# Substitutions in a minibinder against a PilZ domain protein

The target is a PilZ domain-containing protein from Nitrospirota.

Target sequence: MERRQHRRVPVQLQGFLLGNSHETEAVTLDLSVGGARFDCDLEVYPGKVIRVRLVIPGAEEPVSIDEGRVQWVEGDTFGVSFQNVMPDELDELEQLINEFEEAEDGGHA

Starting binder: NPPPKNPGKPGPPESLEEEAEMLIGEYRNHIYMARKYRKDGKMRKFLAREAKRLLRRFRRFRRKVRKALQ

Computed backbone of the complex, before any changes:
């Protein structure tokens, strides 16, 4: 993929997804600055817009993404595209992804 | 003219082999996270819950494999 939109790493972060009136706990299955796959019991459909909070280990505040658009659904797993991510949130995500890729090269099999 | 694709938005796995590779990666990452954040009580509690979800994803995958072998 010569034009890589965003690096994607298989990191599990705690997420909280708001589709209607209350947040539902989720886990990311992978993550990039442009989106994530989630495992979550929230009922969704392609095109649904949800709000996403991602808990970053060691950070004092979650990453907040006001517009996550569901792209596909397969069972309890769905893909979300992140829209309009604020620069500070992008920086947090990029730093996490860089750290995870470095650990992947040095620590994983 | 083929329509432009959106290469930055991943779809679901397109094969059982791809799905297996994703699940193995998720398992390895779970072990990595549990080791790295072993002193973080909130992360430990979350990872315990995530382990149940991971098992559910493996069970779903096993059922897909059984169905494909019929």
């Amino acid at each position: 993929m010569e034009r890589r939109q965003h690096r994607r790493v298989p990191v599990q972060l705690q997420g909280f997804l708001l589709g209607n009136s209350h947040e539902t706990e989720a886990v990311t299955l992978d993550l990039s600055v442009g989106g994530a796959r989630f495992d979550c019991d929230l009922e969704v459909y392609p095109g649904k817009v949800i709000r996403v909070r991602l808990v970053i280990p060691g950070a004092e505040e979650p990453v907040s993404i006001d517009e996550g658009r569901v792209q596909w659904v397969e069972g309890d797993t769905f893909g979300v595209s992140f829209q309009n991510v604020m620069p500070d949130e992008l920086d947090e995500l990029e730093q996490l992804i860089n750290e995870f890729e470095e650990a992947e090269d040095g620590g994983h099999a | 003219n083929p329509p432009p694709k959106n290469p930055g938005k991943p779809g679901p796995p397109e094969s059982l082999e791809e799905e297996a590779e994703m699940l193995i990666g998720e398992y390895r990452n779970h072990i990595y996270m549990a080791r790295k954040y072993r002193k973080d009580g909130k992360m430990r509690k979350f990872l315990a819950r995530e382990a149940k979800r991971l098992l559910r994803r493996f069970r779903r995958f096993r059922r897909k494999v059984r169905k494909a072998l019929q």

Every structure and binding change described here is a computer prediction, not a measurement.

## Y37M

Tyr37, in the binder's first helix, rests against target Pro57. What would you expect from methionine there? Expect far weaker binding. The mutant finds no reliable pose, which suggests that a flexible chain cannot replace a flat ring against proline.

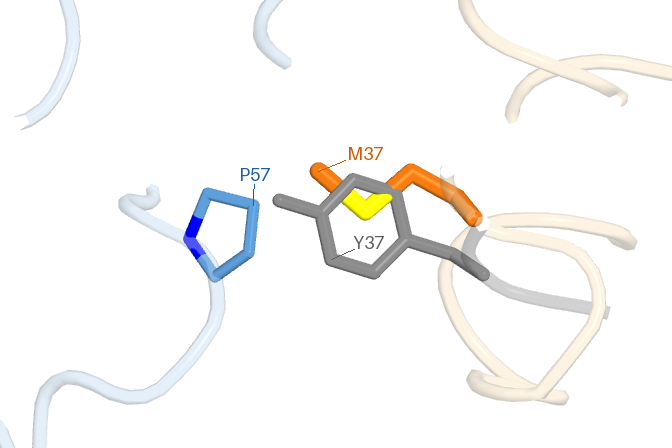
Y37M beside target Pro57, with the old side chain gray, the new one orange and the target blue. Dashes in these pictures mark polar contacts in a single prediction; some don't hold up in repeat predictions, and the text doesn't count them.

## E26Q

Binder Glu26, in the same helix, touches target Leu29 and forms a salt bridge with Arg37. How does E26Q affect binding? Favourably: predicted binding improves, making this the best design so far.

The pose shifts, and Gln26 lies against target Pro10 and Gln12 while hydrogen bonding to the Leu29 backbone. Binder Tyr32 and Lys36 also engage target Glu99. Glutamine can donate hydrogen bonds where glutamate only accepts, which may favour this arrangement.

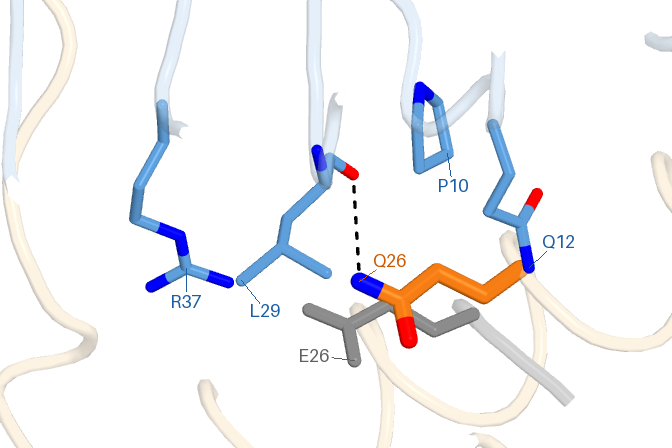
E26Q among target Pro10, Gln12, Leu29 and Arg37.

## F46L

Phe46, in the binder's second helix, covers target Gln12, Leu13, Gln14 and Val27. Is F46L predicted to bind better? No, far worse. No dependable pose emerges, perhaps because leucine is too small to span this patch.

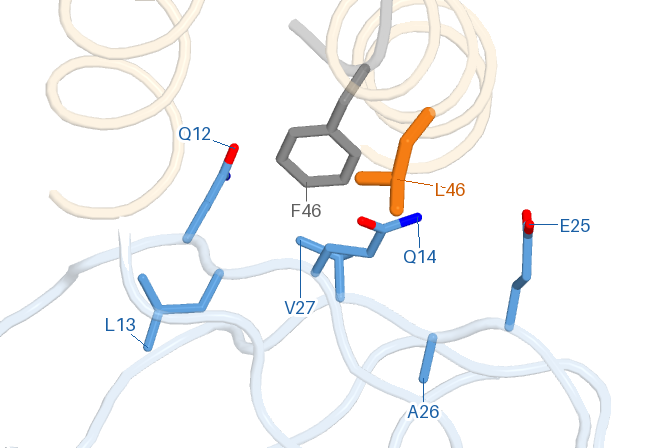
F46L facing target Gln12, Leu13, Gln14 and Val27.

## N6T

Asn6, in the binder's N-terminal loop, grazes target Gln71. What should threonine do? Expect roughly unchanged binding. Thr6 has no lasting partner, and a new backbone hydrogen bond from binder Lys9 to target Arg8 brings no evident benefit.

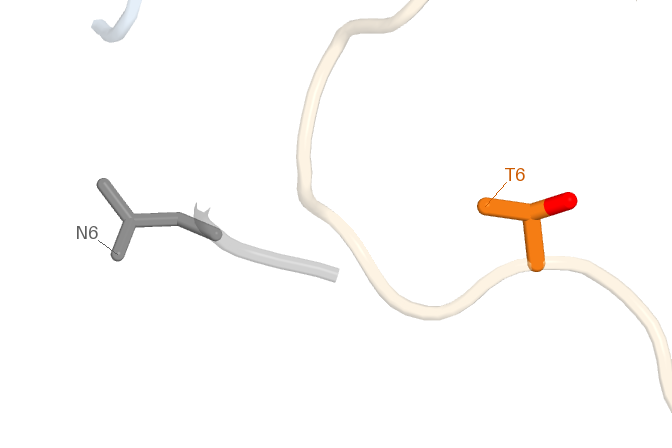
N6T, with the old binder overlaid on the new pose.

## P7S

Neighbouring binder Pro7 makes no persistent target contact. What is the effect of serine? Neutral: predicted binding is about the same. Ser7 only brushes target His6, so the position seems peripheral.

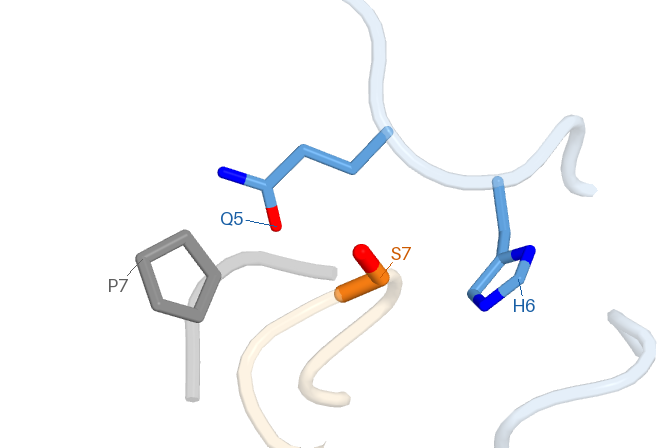
P7S near target Gln5 and His6, with the old binder overlaid on the new pose.

## N6E

Binder Asn6 is still in place, skimming target Gln71. Is N6E predicted to be the better binder? No, comparable. Glu6 lightly touches target His6, probably too loosely for its charge to matter.

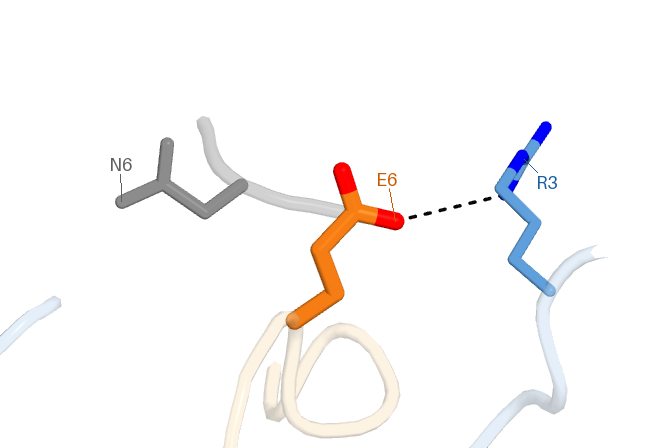
N6E near target Arg3, with the old binder overlaid on the new pose.

## K9N

Lys9, also in the binder's loop, has no regular partner on the target. What would you expect from asparagine? Expect stronger binding, so K9N joins E26Q in the best design so far. Asn9 merely grazes target Arg8, which hardly explains the gain. Removing a positive charge near that arginine may ease repulsion.

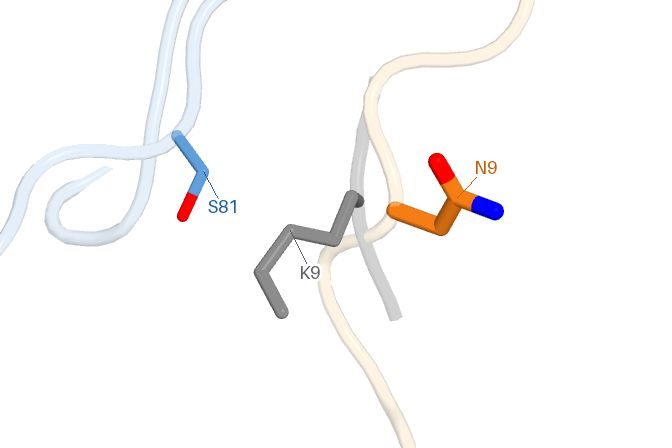
K9N near target Ser81.

## P12D/Y37F

Binder Pro12 sits against target Trp72 and Glu74, while binder Tyr37 touches target Pro57 and now hydrogen bonds to its backbone. What is the effect of replacing both? Very unfavourable: predicted binding falls sharply.

The pose shifts, Asp12 loses its hold, and binder Gly11 gives up a backbone bond to target Arg37. Phe37 still meets Pro57, without the hydrogen bond. Aspartate may suit its aromatic and acidic neighbours poorly, but either substitution could be responsible.

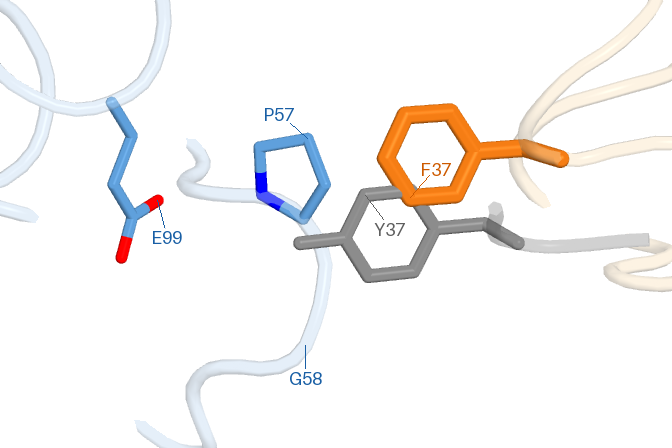
Y37F near target Pro57, Gly58 and Glu99.

## P10D/Y37I

Binder Pro10 leans on target Arg8 and makes a backbone hydrogen bond to Trp72, while binder Tyr37 holds target Pro57. Is P10D/Y37I predicted to bind better? No, worse.

In a shifted pose, Asp10 forms salt bridges with target Arg4 and Arg8 but lacks the Trp72 bond. Ile37 disengages, and binder Gln26 and Tyr32 lose their hydrogen bonds. The new charge pairs apparently cannot offset these losses.

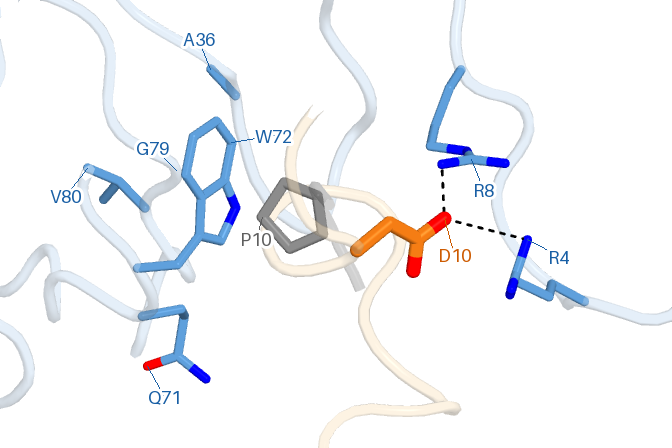
P10D among target residues including Arg4, Arg8 and Trp72.

## G8A

Binder Gly8 brushes target His6 and Arg8. What should adding a methyl group do? Expect little change in binding. Ala8 settles against target Gly34, seemingly too small a gain to matter, so glycine stays.

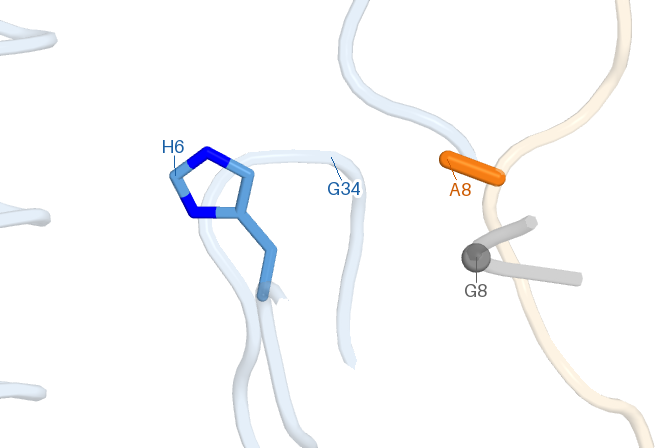
G8A beside target His6 and Gly34.

## M22F

Met22, in the binder's first helix, loosely borders target Pro10, Leu29, Asp30 and Arg37. How does phenylalanine affect binding? Unfavourably: predicted binding suffers. Phe22 presses against those same residues, but binder Pro12 loses target Glu74. The rigid ring may crowd the loop, so closer contact need not help.

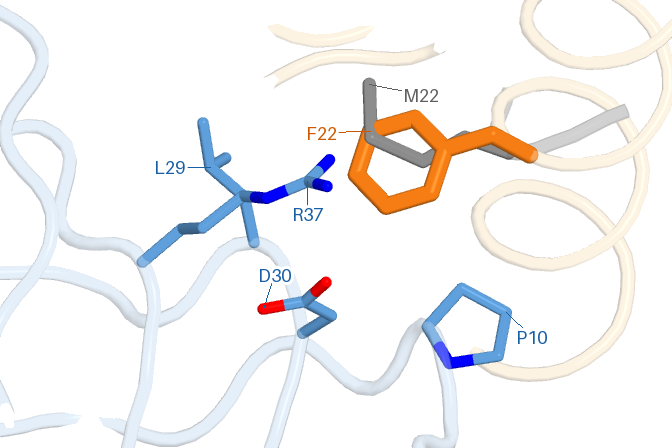
M22F against target Pro10, Leu29, Asp30 and Arg37.

## E50H

Glu50, in the binder's second helix, lies against target Gln12 and Val27. Is histidine predicted to do better? No, far worse. His50 keeps both partners, while binder Gln26 trades its packing against target Pro10 and Gln12 for Leu29. That rearrangement or the lost charge may contribute, though the contacts do not explain so large a drop.

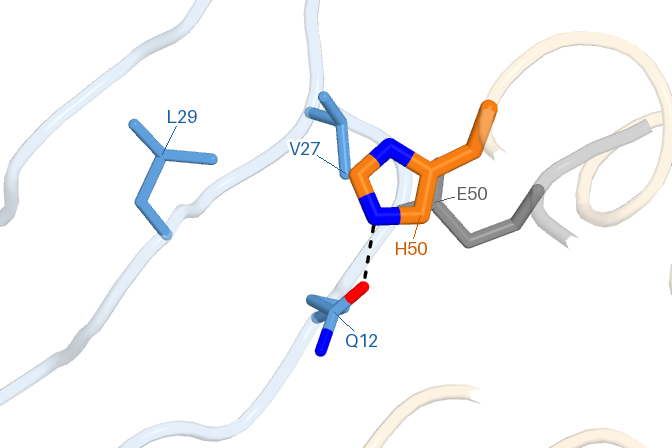
E50H beside target Gln12, Val27 and Leu29.

## Y37K

Binder Tyr37 offers target Pro57 both a ring and a hydroxyl. What would you expect from lysine? Expect much weaker binding. Lys37 reaches Pro57 without hydrogen bonding, and binder Met33 moves from target Val11 to Pro57. As with methionine, a flexible chain seems a poor stand-in for tyrosine.

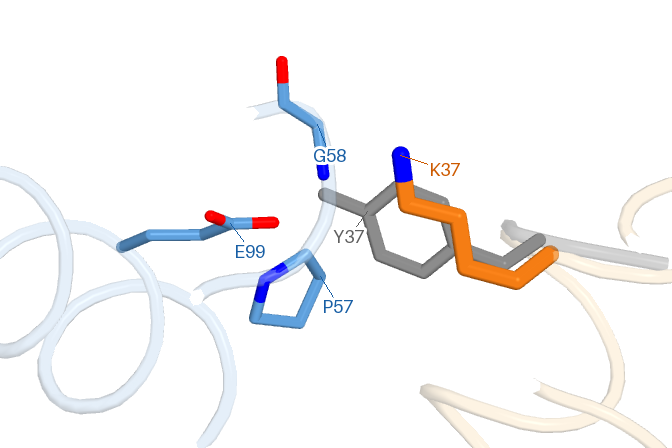
Y37K near target Pro57, Gly58 and Glu99.

## M22V/Y37M

This mutant shortens binder Met22, loosely placed near target Leu29 and Arg37, and replaces binder Tyr37 beside target Pro57. What is the combined effect? Strongly unfavourable, by prediction. Val22 only skims target Pro10 and Arg37, and Met37 has no stable contact. Y37M was very costly alone, so it probably accounts for much of this loss.

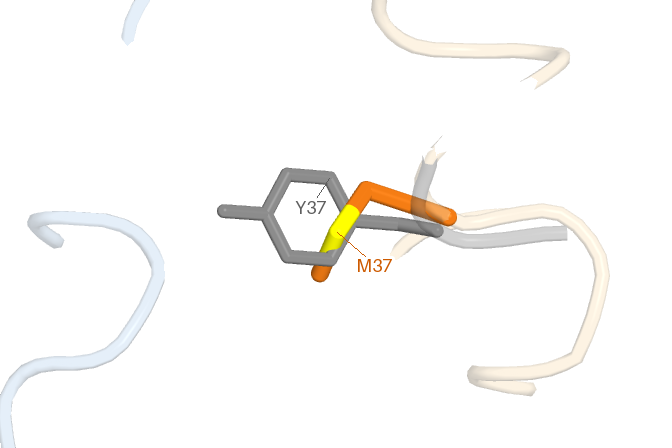
Y37M, with the old binder overlaid on the new pose.

## Y32A/M33L

Binder Tyr32 hydrogen bonds to target Glu99 and touches Phe100 and Ala103, while binder Met33 meets target Val11 and Phe100. Is Y32A/M33L predicted to bind better? No, comparably, and it is not kept.

Ala32 loses contact, and Leu33 lies against target Gln12 and Phe100. New contacts may compensate, including a salt bridge from binder Arg53 to target Asp41.

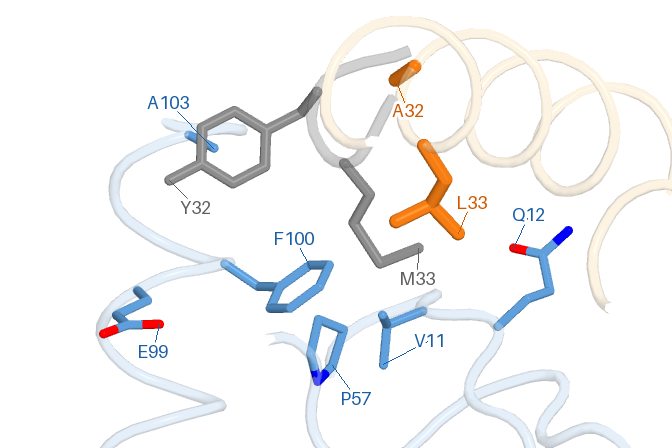
Y32A/M33L near target Val11, Gln12, Glu99 and Phe100.

## P3N/P10A

Binder Pro3 has no settled partner, whereas binder Pro10 touches target Arg8 and bonds through its backbone to Trp72. What should replacing both prolines do? Expect stronger binding: this becomes the best design so far.

Ala10 keeps the Trp72 bond and nestles against target Ala36, Gly79 and Val80. Binder Gly11 switches its backbone bond from target Arg37 to Arg8, and binder Tyr37 loses its hydrogen bond. Asn3 stays unengaged, so alanine's compact fit is a plausible explanation, though neither substitution is tested alone.

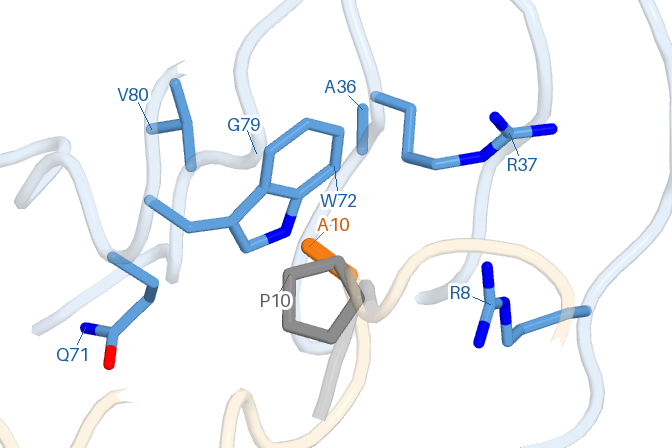
P10A among target Arg8, Ala36, Trp72, Gly79 and Val80.

## P7S alongside Ala10

Binder Pro7 now grazes target Gln71 and Trp72. What effect does serine have in this setting? A neutral one: predicted binding holds level, and proline stays. Ser7 has no lasting contact. Binder Tyr37 regains its hydrogen bond to target Pro57, suggesting that this bond alone counts for little.

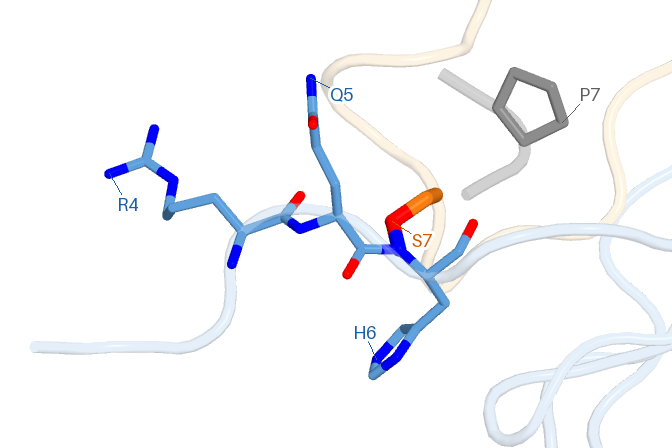
P7S near target Arg4, Gln5 and His6, with the old binder overlaid on the new pose.

## Y32R

Binder Tyr32 lies against target Glu99 and Phe100, hydrogen bonding to the glutamate. Is Y32R predicted to bind better? No, worse. Arg32 touches target Phe100 and Ala103 but forms no salt bridge with Glu99. Since alanine was tolerated here alongside M33L, the cost may come partly from accommodating a long, unpaired charge.

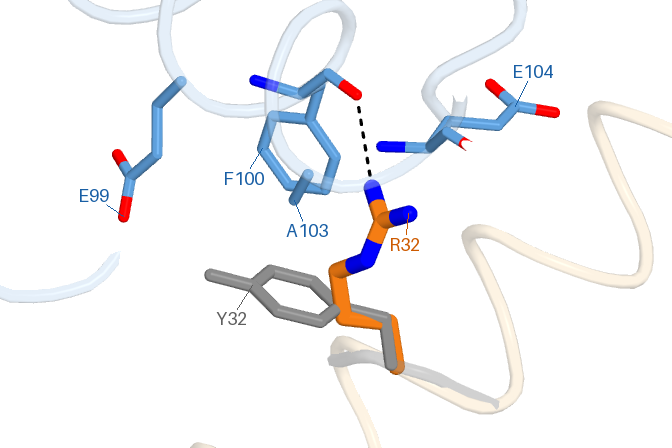
Y32R beside target Glu99, Phe100, Ala103 and Glu104.

## What this target wants from a binder

The best design overall carries P3N/K9N/P10A/E26Q. It is predicted to bind far better than the start, with a confidently modelled interface.

Final binder: NPNPKNPGNAGPPESLEEEAEMLIGQYRNHIYMARKYRKDGKMRKFLAREAKRLLRRFRRFRRKVRKALQ

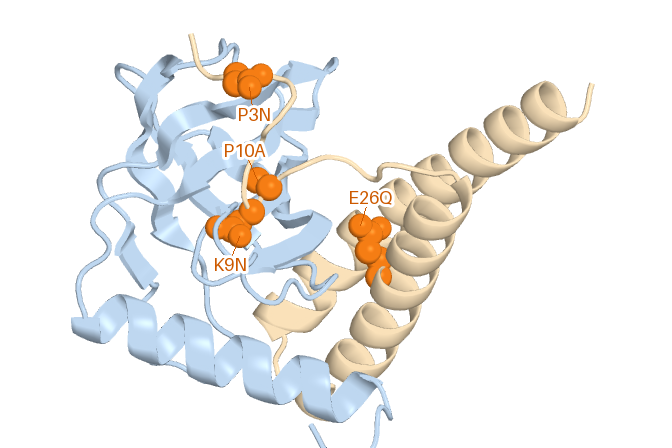
The final complex, with the target pale blue, the binder pale orange and the substituted side chains as orange spheres.

In the binder's loop, the predictions favour neutral Asn9 near target Arg8 and, as tested with P3N, small Ala10 with its backbone bonded to target Trp72. Binder Pro12 also rests on that tryptophan and seems worth keeping. Positions 6 to 8 tolerate the substitutions tried without benefiting.

On the binder's helices, they favour the amide of Gln26 at the backbone of target Leu29, aromatic Tyr37 against target Pro57, and aromatic Phe46 with acidic Glu50 over target Gln12 and Val27.

They argue against flexible chains at binder position 37, leucine at 46, histidine at 50, a bulky ring at 22 and arginine at 32. Extra salt bridges or tighter packing appear to be a poor trade when they disturb the existing fit.